# Refining a minibinder against a YlbF family regulator

The target is a YlbF family regulator from Bacillota, possibly a single domain of it: MTDVDKSIVELAKSLGEDLADTEEFKQKQESEEVLRQNEEARKLVKEFKNLKNSFERMERLGAALTDKNRQQLKDAEEKAMQHPMVKEWYEKSQNFYDLVIKVNEKMQEMMINSTKK

The starting design is a 73-residue minibinder: ERERERERRREMMQKFLIILILFFIFYQNLIKQVLENGGDSEEAKKEIKEIMKVMNKAFRKALEDMSWDEIAD

In silico complex, binder last:
Amino acid sequence: MTDVDKSIVELAKSLGEDLADTEEFKQKQESEEVLRQNEEARKLVKEFKNLKNSFERMERLGAALTDKNRQQLKDAEEKAMQHPMVKEWYEKSQNFYDLVIKVNEKMQEMMINSTKK
Amino acid sequence: ERERERERRREMMQKFLIILILFFIFYQNLIKQVLENGGDSEEAKKEIKEIMKVMNKAFRKALEDMSWDEIAD
């Protein structure tokens, strides 16, 4: 492993540590803890996951999902999202993913600019 | 217990990092192909922007699917 390779690995470690310290990540984790302690919220999430897993199994066995199946899955997700703790967790997760996507976009942009030069 | 919670967090982080690495590799491969064919042309820049949009949508969906699986456990 070259000195440059070691330096890149250290930057990746720092990035991971900094991402874990962001308000977006902390809020996502806090909303997860709140959700996990609520029995009704957990039941709604598990109901959605069980339906999703059933449809994924159908696809693995070669069956194509119908439009009715897709609507059924969408309805189950929306039902879970009506619960305030599920909605909060989903929104905080989206905020963190927005950050992760921006970080990835910047890395891609900088690599592209460097190859042009 | 706290040890179980710490292990769950580590597994979640590992899955997150795997998805991040896979998509980073996909982004680079697709963008590299466009640059090799089109260079600095306005068509290549437009194509790269479109690739980023499509891949960002797929990336978000992968993260969402992982999050639903994790929170349901």

The site is helical. The binder's first helix lies against the target's Asn104, Gln108, Met111 and Ile112. Its second runs past target Ile101 and Tyr97 toward a largely nonpolar patch that includes Val45, Phe48 and Trp89.

All structures and changes in binding described here are computed, not measured. Each variant is compared with the template, the best design up to that point.

## 1. Tyr27→Gln

Within the binder, Tyr27→Gln is predicted to increase affinity. The first-helix tyrosine rests on target Asn104 and Gln108, whereas glutamine hydrogen-bonds to Asn104. An amide probably suits these polar neighbors better than a ring. This variant becomes the template.

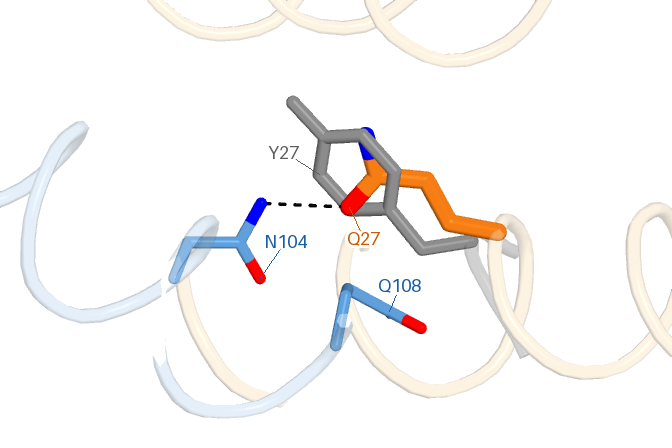
Tyr27→Gln beside Asn104 and Gln108, with the old side chain gray, the new one orange and target residues blue. The close-ups each come from a single predicted structure, whose polar contacts are dashed; the discussion ignores those that don't recur across predictions.

## 2. Gln28→Phe/Ile71→Leu

The interface after Gln28→Phe/Ile71→Leu is modeled as plausibly more stable. Binder Phe28 extends glutamine's contact with target Met111 to Ile112 and Thr115. On the second helix, Leu71 trades target Arg36 for Val45. Either could help by covering nonpolar surface, and both are carried forward.

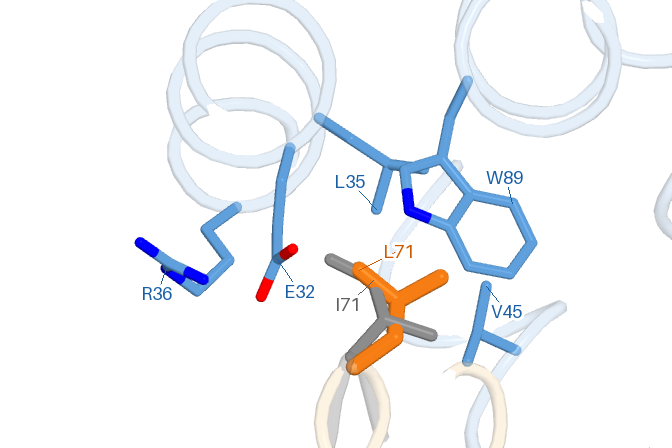
Ile71→Leu among target Glu32, Leu35, Arg36, Val45 and Trp89.

## 3. Met13→Ile

According to the structural model, Met13→Ile decreases binding. The first-helix isoleucine keeps target Leu19, Ala20 and Phe25 and adds Gly16, but falls short of Phe96. That lost reach may matter in this template, which stays unchanged.

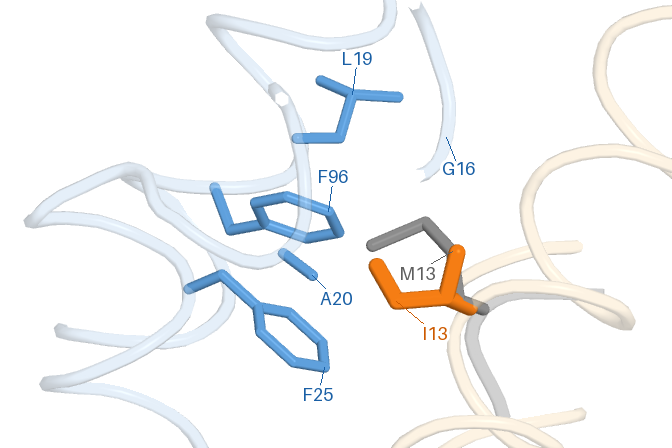
Met13→Ile with target Gly16, Leu19, Ala20, Phe25 and Phe96.

## 4. Ile31→Val

The Ile31→Val variant is expected to engage the target less strongly than the template. The smaller first-helix residue meets target Met111 instead of Ile112, and binder Phe28 loses Ile112 too. Leaving that nonpolar side chain less covered may be the cost. The mutation is dropped.

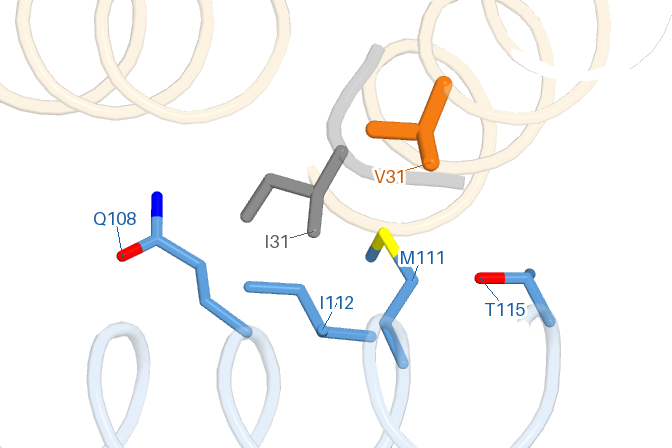
Ile31→Val near target Gln108, Met111, Ile112 and Thr115.

## 5. Met52→Phe

Modeled here is Met52→Phe, which appears to leave binding about the same. The second-helix ring keeps target Gln108 and exchanges Glu105 for Met111 and Ile112. Binder Phe24 and Phe28 lose contacts nearby, perhaps offsetting the gain. The template stands.

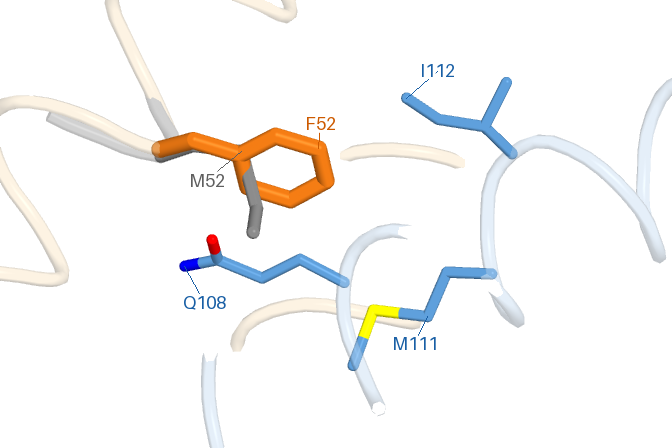
Met52→Phe by target Gln108, Met111 and Ile112, with the old binder laid onto the new pose.

## 6. Arg9→Glu/Met13→Ile/Phe16→Ile/Gln27→Tyr

The Arg9→Glu/Met13→Ile/Phe16→Ile/Gln27→Tyr change lowers predicted affinity. Binder position 9 loses its salt bridge to target Glu33, and Tyr27 gives up the hydrogen bond to target Asn104. Binder Ile16 keeps target Phe96 and gains Val100, but leaves Phe25, Lys28 and Tyr97. The set is discarded. Earlier variants cast suspicion on Ile13 and Tyr27, though their shares here are unknown.

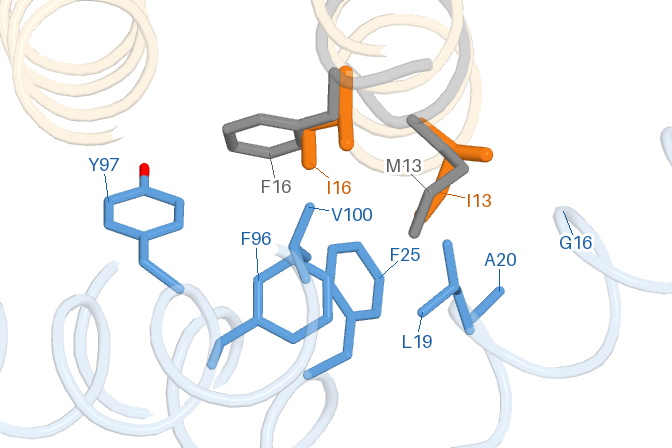
Met13→Ile and Phe16→Ile with target Leu19, Phe25, Phe96, Tyr97 and Val100.

## 7. Met13→Ile/Met52→Phe/Phe59→Met/Ser67→Gly

After Met13→Ile/Met52→Phe/Phe59→Met/Ser67→Gly, the computed interface is plausibly more stable. Binder Ile13 again trades target Phe96 for Gly16, and Phe52 reaches target Ile112. On the second helix, Met59 keeps target Ile101 and Asn104 but not Val100, while Gly67 forfeits serine's hydrogen bonds to target Lys28 and Tyr97.

These contacts do not readily explain the gain. All four mutations enter the template, including two that did not help alone, so single results need not predict a combination.

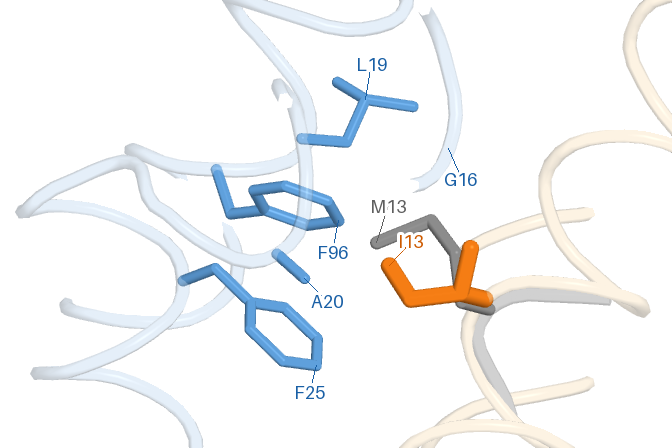
Met13→Ile amid target Gly16, Leu19, Ala20, Phe25 and Phe96.

## 8. Phe16→Gln

In the structural model, Phe16→Gln weakens binding. The first-helix phenylalanine sits among target Phe25, Phe96 and Tyr97, and glutamine retains only Phe96. A polar amide is probably a poor partner for this hydrophobic cluster. The template keeps phenylalanine.

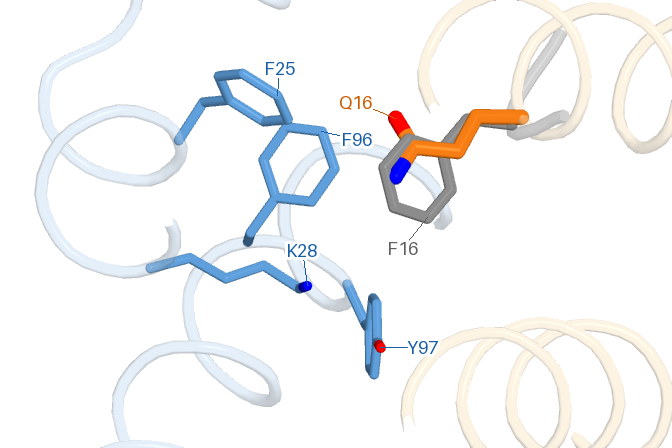
Phe16→Gln near target Phe25, Lys28, Phe96 and Tyr97.

## 9. Gln27→Asn/Phe28→Met/Leu63→Met/Glu64→Asp

The Gln27→Asn/Phe28→Met/Leu63→Met/Glu64→Asp variant is predicted to engage the target far less strongly than the template. Both methionines preserve their predecessors' contacts. However, binder Asn27 loses the hydrogen bonds to target Asn104 and Gln108, and second-helix Asp64 loses the one to target Tyr90. Each is a carbon shorter than before, suggesting that reach matters, though neither is isolated. Nothing is kept.

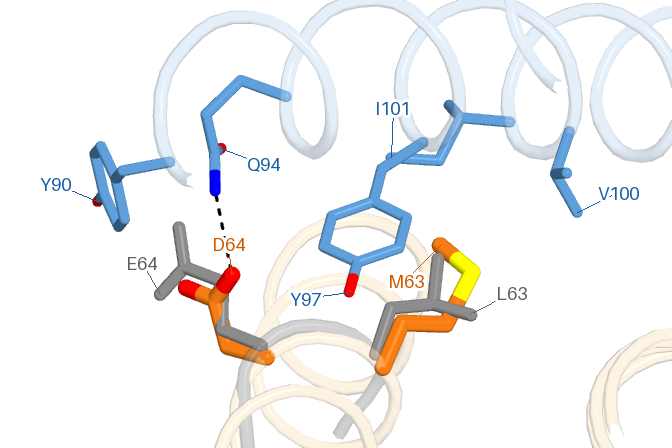
Leu63→Met and Glu64→Asp with target Tyr90, Gln94, Tyr97, Val100 and Ile101.

## 10. Gln27→Glu/Leu71→Val/Ala72→Ser/Asp73→Arg

When Gln27→Glu/Leu71→Val/Ala72→Ser/Asp73→Arg is modeled, binding appears essentially unaffected. Binder Glu27 matches glutamine's length and preserves its hydrogen bonds to target Asn104 and Gln108. At the binder's tail, Val71 loses target Val45, Ser72 still meets Lys49, and position 73 only grazes Arg36 either way. The template is retained.

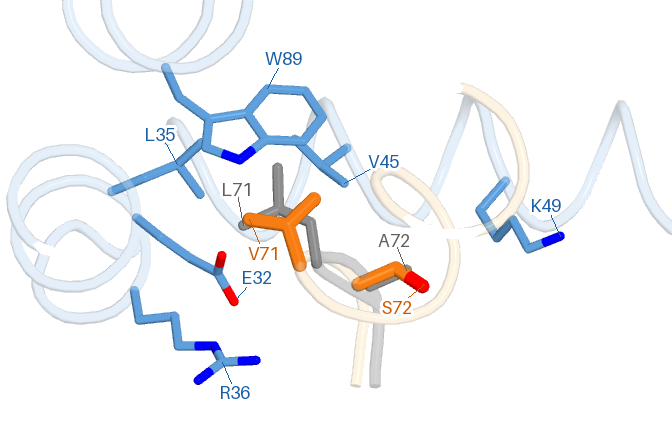
Leu71→Val and Ala72→Ser near target Glu32, Leu35, Val45, Lys49 and Trp89.

## 11. Met12→Gln/Asp40→Asn

The Met12→Gln/Asp40→Asn change barely alters predicted affinity. On the binder's first helix, Gln12 replaces packing against target Gln29 with hydrogen bonds to Gln29 and Glu32. Loop position 40 has no lasting target contact before or after. The pair is not adopted.

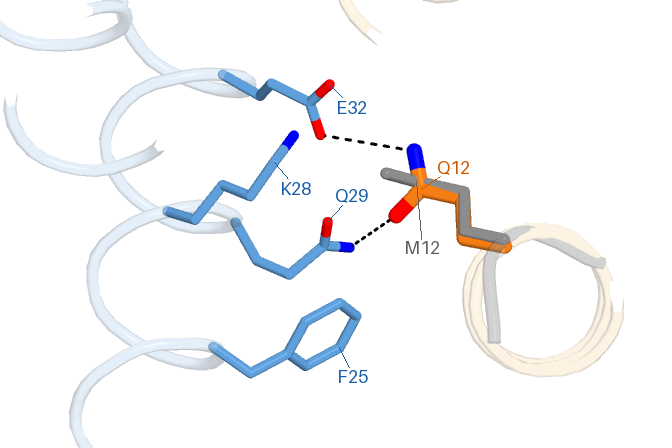
Met12→Gln beside target Phe25, Lys28, Gln29 and Glu32.

## 12. Leu20→Arg/Trp68→Leu

The interface after Leu20→Arg/Trp68→Leu is computed to be far less stable, and the binder shifts. First-helix Leu20 lies on target Val100, Val103 and Asn104, where arginine finds no steady hold. Second-helix Trp68 spans target Val45, Phe48, Glu77, Val86 and Trp89, of which leucine keeps only Phe48 and Trp89. Charge at one hydrophobic anchor or lost bulk at the other could be responsible. Both are rejected.

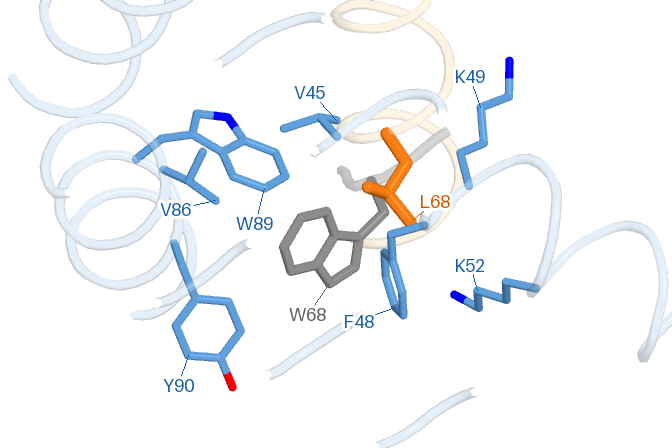
Trp68→Leu among target Val45, Phe48, Val86, Trp89 and their neighbors.

## 13. Met12→Gln

According to the model, Met12→Gln alone leaves binding about the same. The binder's glutamine again hydrogen-bonds to target Gln29 and Glu32. Such bonds may merely replace those the polar groups would make with water. The template is unchanged.

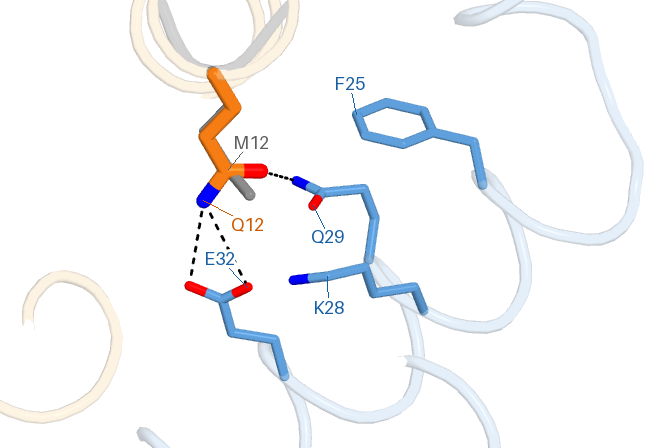
Met12→Gln with target Phe25, Lys28, Gln29 and Glu32.

## 14. Asp40→Asn

The Asp40→Asn variant is expected to engage the target about as strongly as the template. Neither side chain on this binder loop holds the target steadily, so removing the charge probably matters little. The template stands.

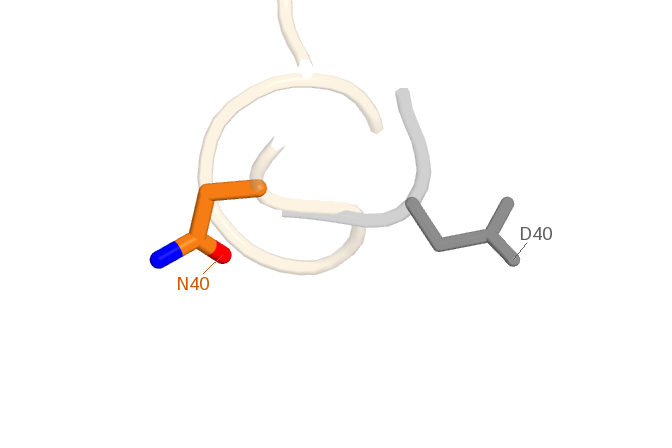
Asp40→Asn with the old binder laid onto the new pose and no target residue close enough to draw.

## 15. Arg9→Glu/Met12→Gln/Phe16→Val/Asp40→Asn

Here the model has Arg9→Glu/Met12→Gln/Phe16→Val/Asp40→Asn, which appears to enhance binding. Binder Glu9 rests on target Phe25 and Gln29, giving up arginine's salt bridge to Asp21, while binder Arg8 gains one to target Glu33. Binder Gln12 now hydrogen-bonds to target Lys28 and Glu32, and Asn40 remains free. Binder Val16 leaves the aromatic cluster for target Val100, so a ring is apparently not essential there.

No single mutation can be credited, and all four join the template.

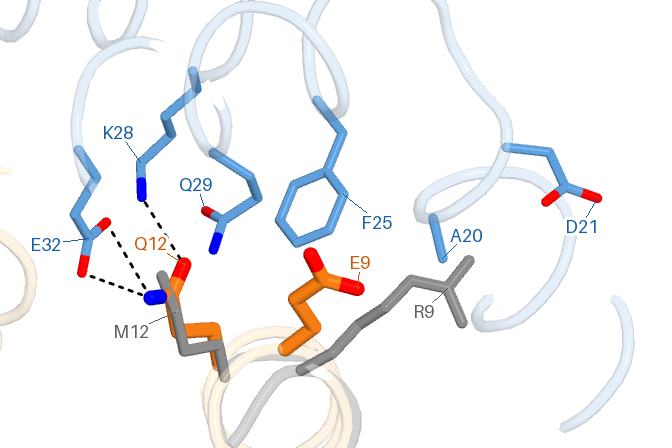
Arg9→Glu and Met12→Gln near target Asp21, Phe25, Lys28, Gln29 and Glu32.

## 16. Glu5→Pro/Arg8→Met/Phe24→Glu/Gln27→Leu

Within the binder, Glu5→Pro/Arg8→Met/Phe24→Glu/Gln27→Leu sharply decreases predicted affinity and shifts the pose. Pro5, Met8 and Leu27 lose steady hold of the target, including the salt bridge from position 8 to target Glu33. Binder Glu24 takes over position 27's hydrogen bonds to target Asn104 and Gln108, but abandons phenylalanine's packing on Met107 and Met111. Those bonds apparently cannot offset the combined losses. The set is dropped.

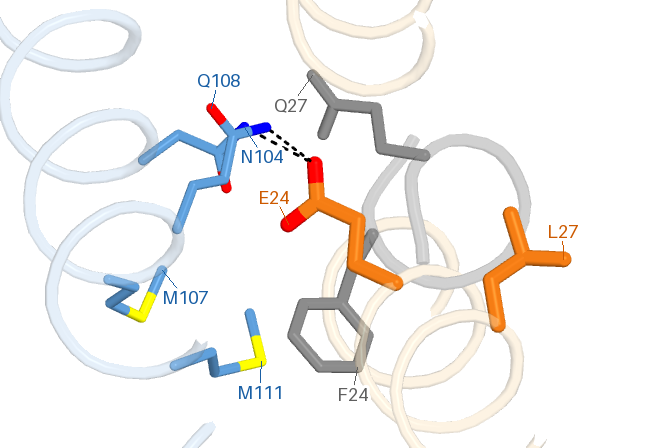
Phe24→Glu and Gln27→Leu with target Asn104, Met107, Gln108 and Met111.

## 17. Gln27→Val/Phe28→Thr/Asn56→Leu/Leu71→Arg

After Gln27→Val/Phe28→Thr/Asn56→Leu/Leu71→Arg, the predicted interface is far less stable, and the binder cannot be placed reliably. Only the old contacts can be read. Binder Gln27 and Asn56 hydrogen-bond to target Asn104 and Gln108, which valine and leucine side chains cannot do. Binder Phe28 and Leu71 cover nonpolar surface that threonine and arginine probably suit less. The template is retained.

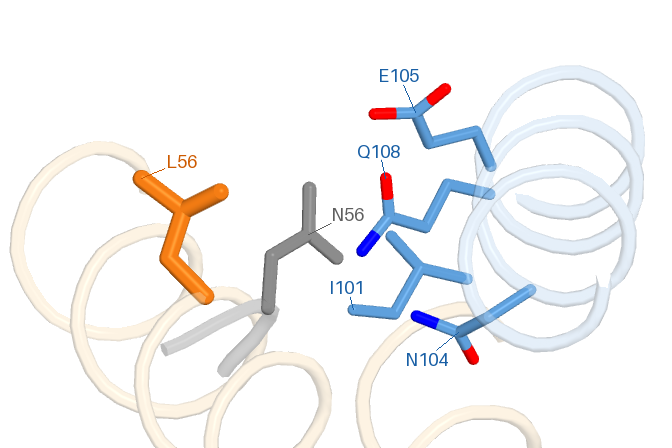
Asn56→Leu by target Ile101, Asn104, Glu105 and Gln108, with the variant laid onto the earlier design's pose.

## 18. Glu5→Asp/Arg8→Met/Met59→Asp/Arg60→Met

According to the structural model, Glu5→Asp/Arg8→Met/Met59→Asp/Arg60→Met greatly decreases binding. Binder Asp5 remains near the like-charged target Glu33, whose salt bridge to position 8 disappears. On the second helix, Asp59 scarcely reaches target Ile101 and Asn104, and Met60 loses arginine's salt bridge to target Asp98 and hydrogen bond to Gln94. Lost charge pairing and lost packing may both contribute. None is kept.

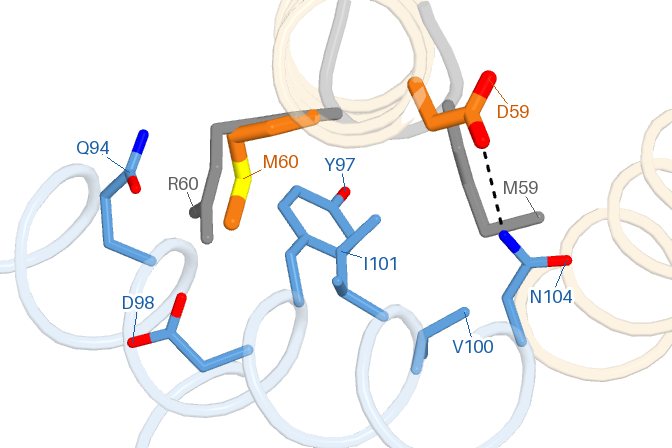
Arg60→Met and Met59→Asp near target Gln94, Tyr97, Asp98, Ile101 and Asn104.

## 19. Leu17→Val

The Leu17→Val variant is predicted to engage the target about as strongly as the template. The first-helix leucine touches target Leu15 and Gly16, while valine only brushes that helix. This packing seems to contribute little, and leucine stays.

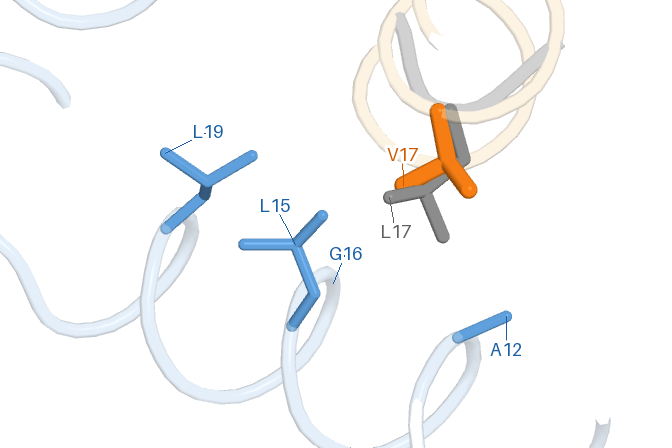
Leu17→Val beside target Ala12, Leu15, Gly16 and Leu19.

## The resulting design

Variant 15 is the best overall, with a confidently modeled interface and far stronger predicted binding than the start. Its sequence is: EREREREREREQIQKVLIILILFFIFQFNLIKQVLENGGNSEEAKKEIKEIFKVMNKAMRKALEDMGWDELAD

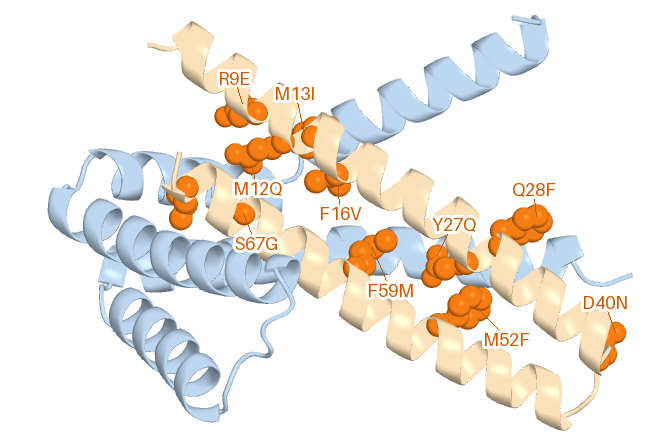
The final complex, with the target pale blue, the binder pale orange and side chains that differ from the start as orange spheres.

## What this target wants

The predictions favor hydrophobic anchors around a polar center. Binder Leu20 covers target Val100 and Val103, Trp68 and Leu71 meet the patch around Trp89, and Phe24, Phe28 and Phe52 gather at Met111. Binder position 16 seems to need a nonpolar residue, though not necessarily a ring, and position 31 prefers isoleucine to valine.

At the center, target Asn104 and Gln108 favor hydrogen-bonding partners: binder Asn56, and glutamine or perhaps glutamate at position 27. Binder Arg8 and Arg60 complement target Glu33 and Asp98. Binder positions 12, 17 and 40 tolerate the substitutions tried.

The models argue against charge at binder positions 20, 24, 59 and 71, shrinking Trp68, shortening Gln27 or making it nonpolar, and replacing those arginines with methionine. These warnings come from combined mutations, so each is an inference rather than an isolated effect.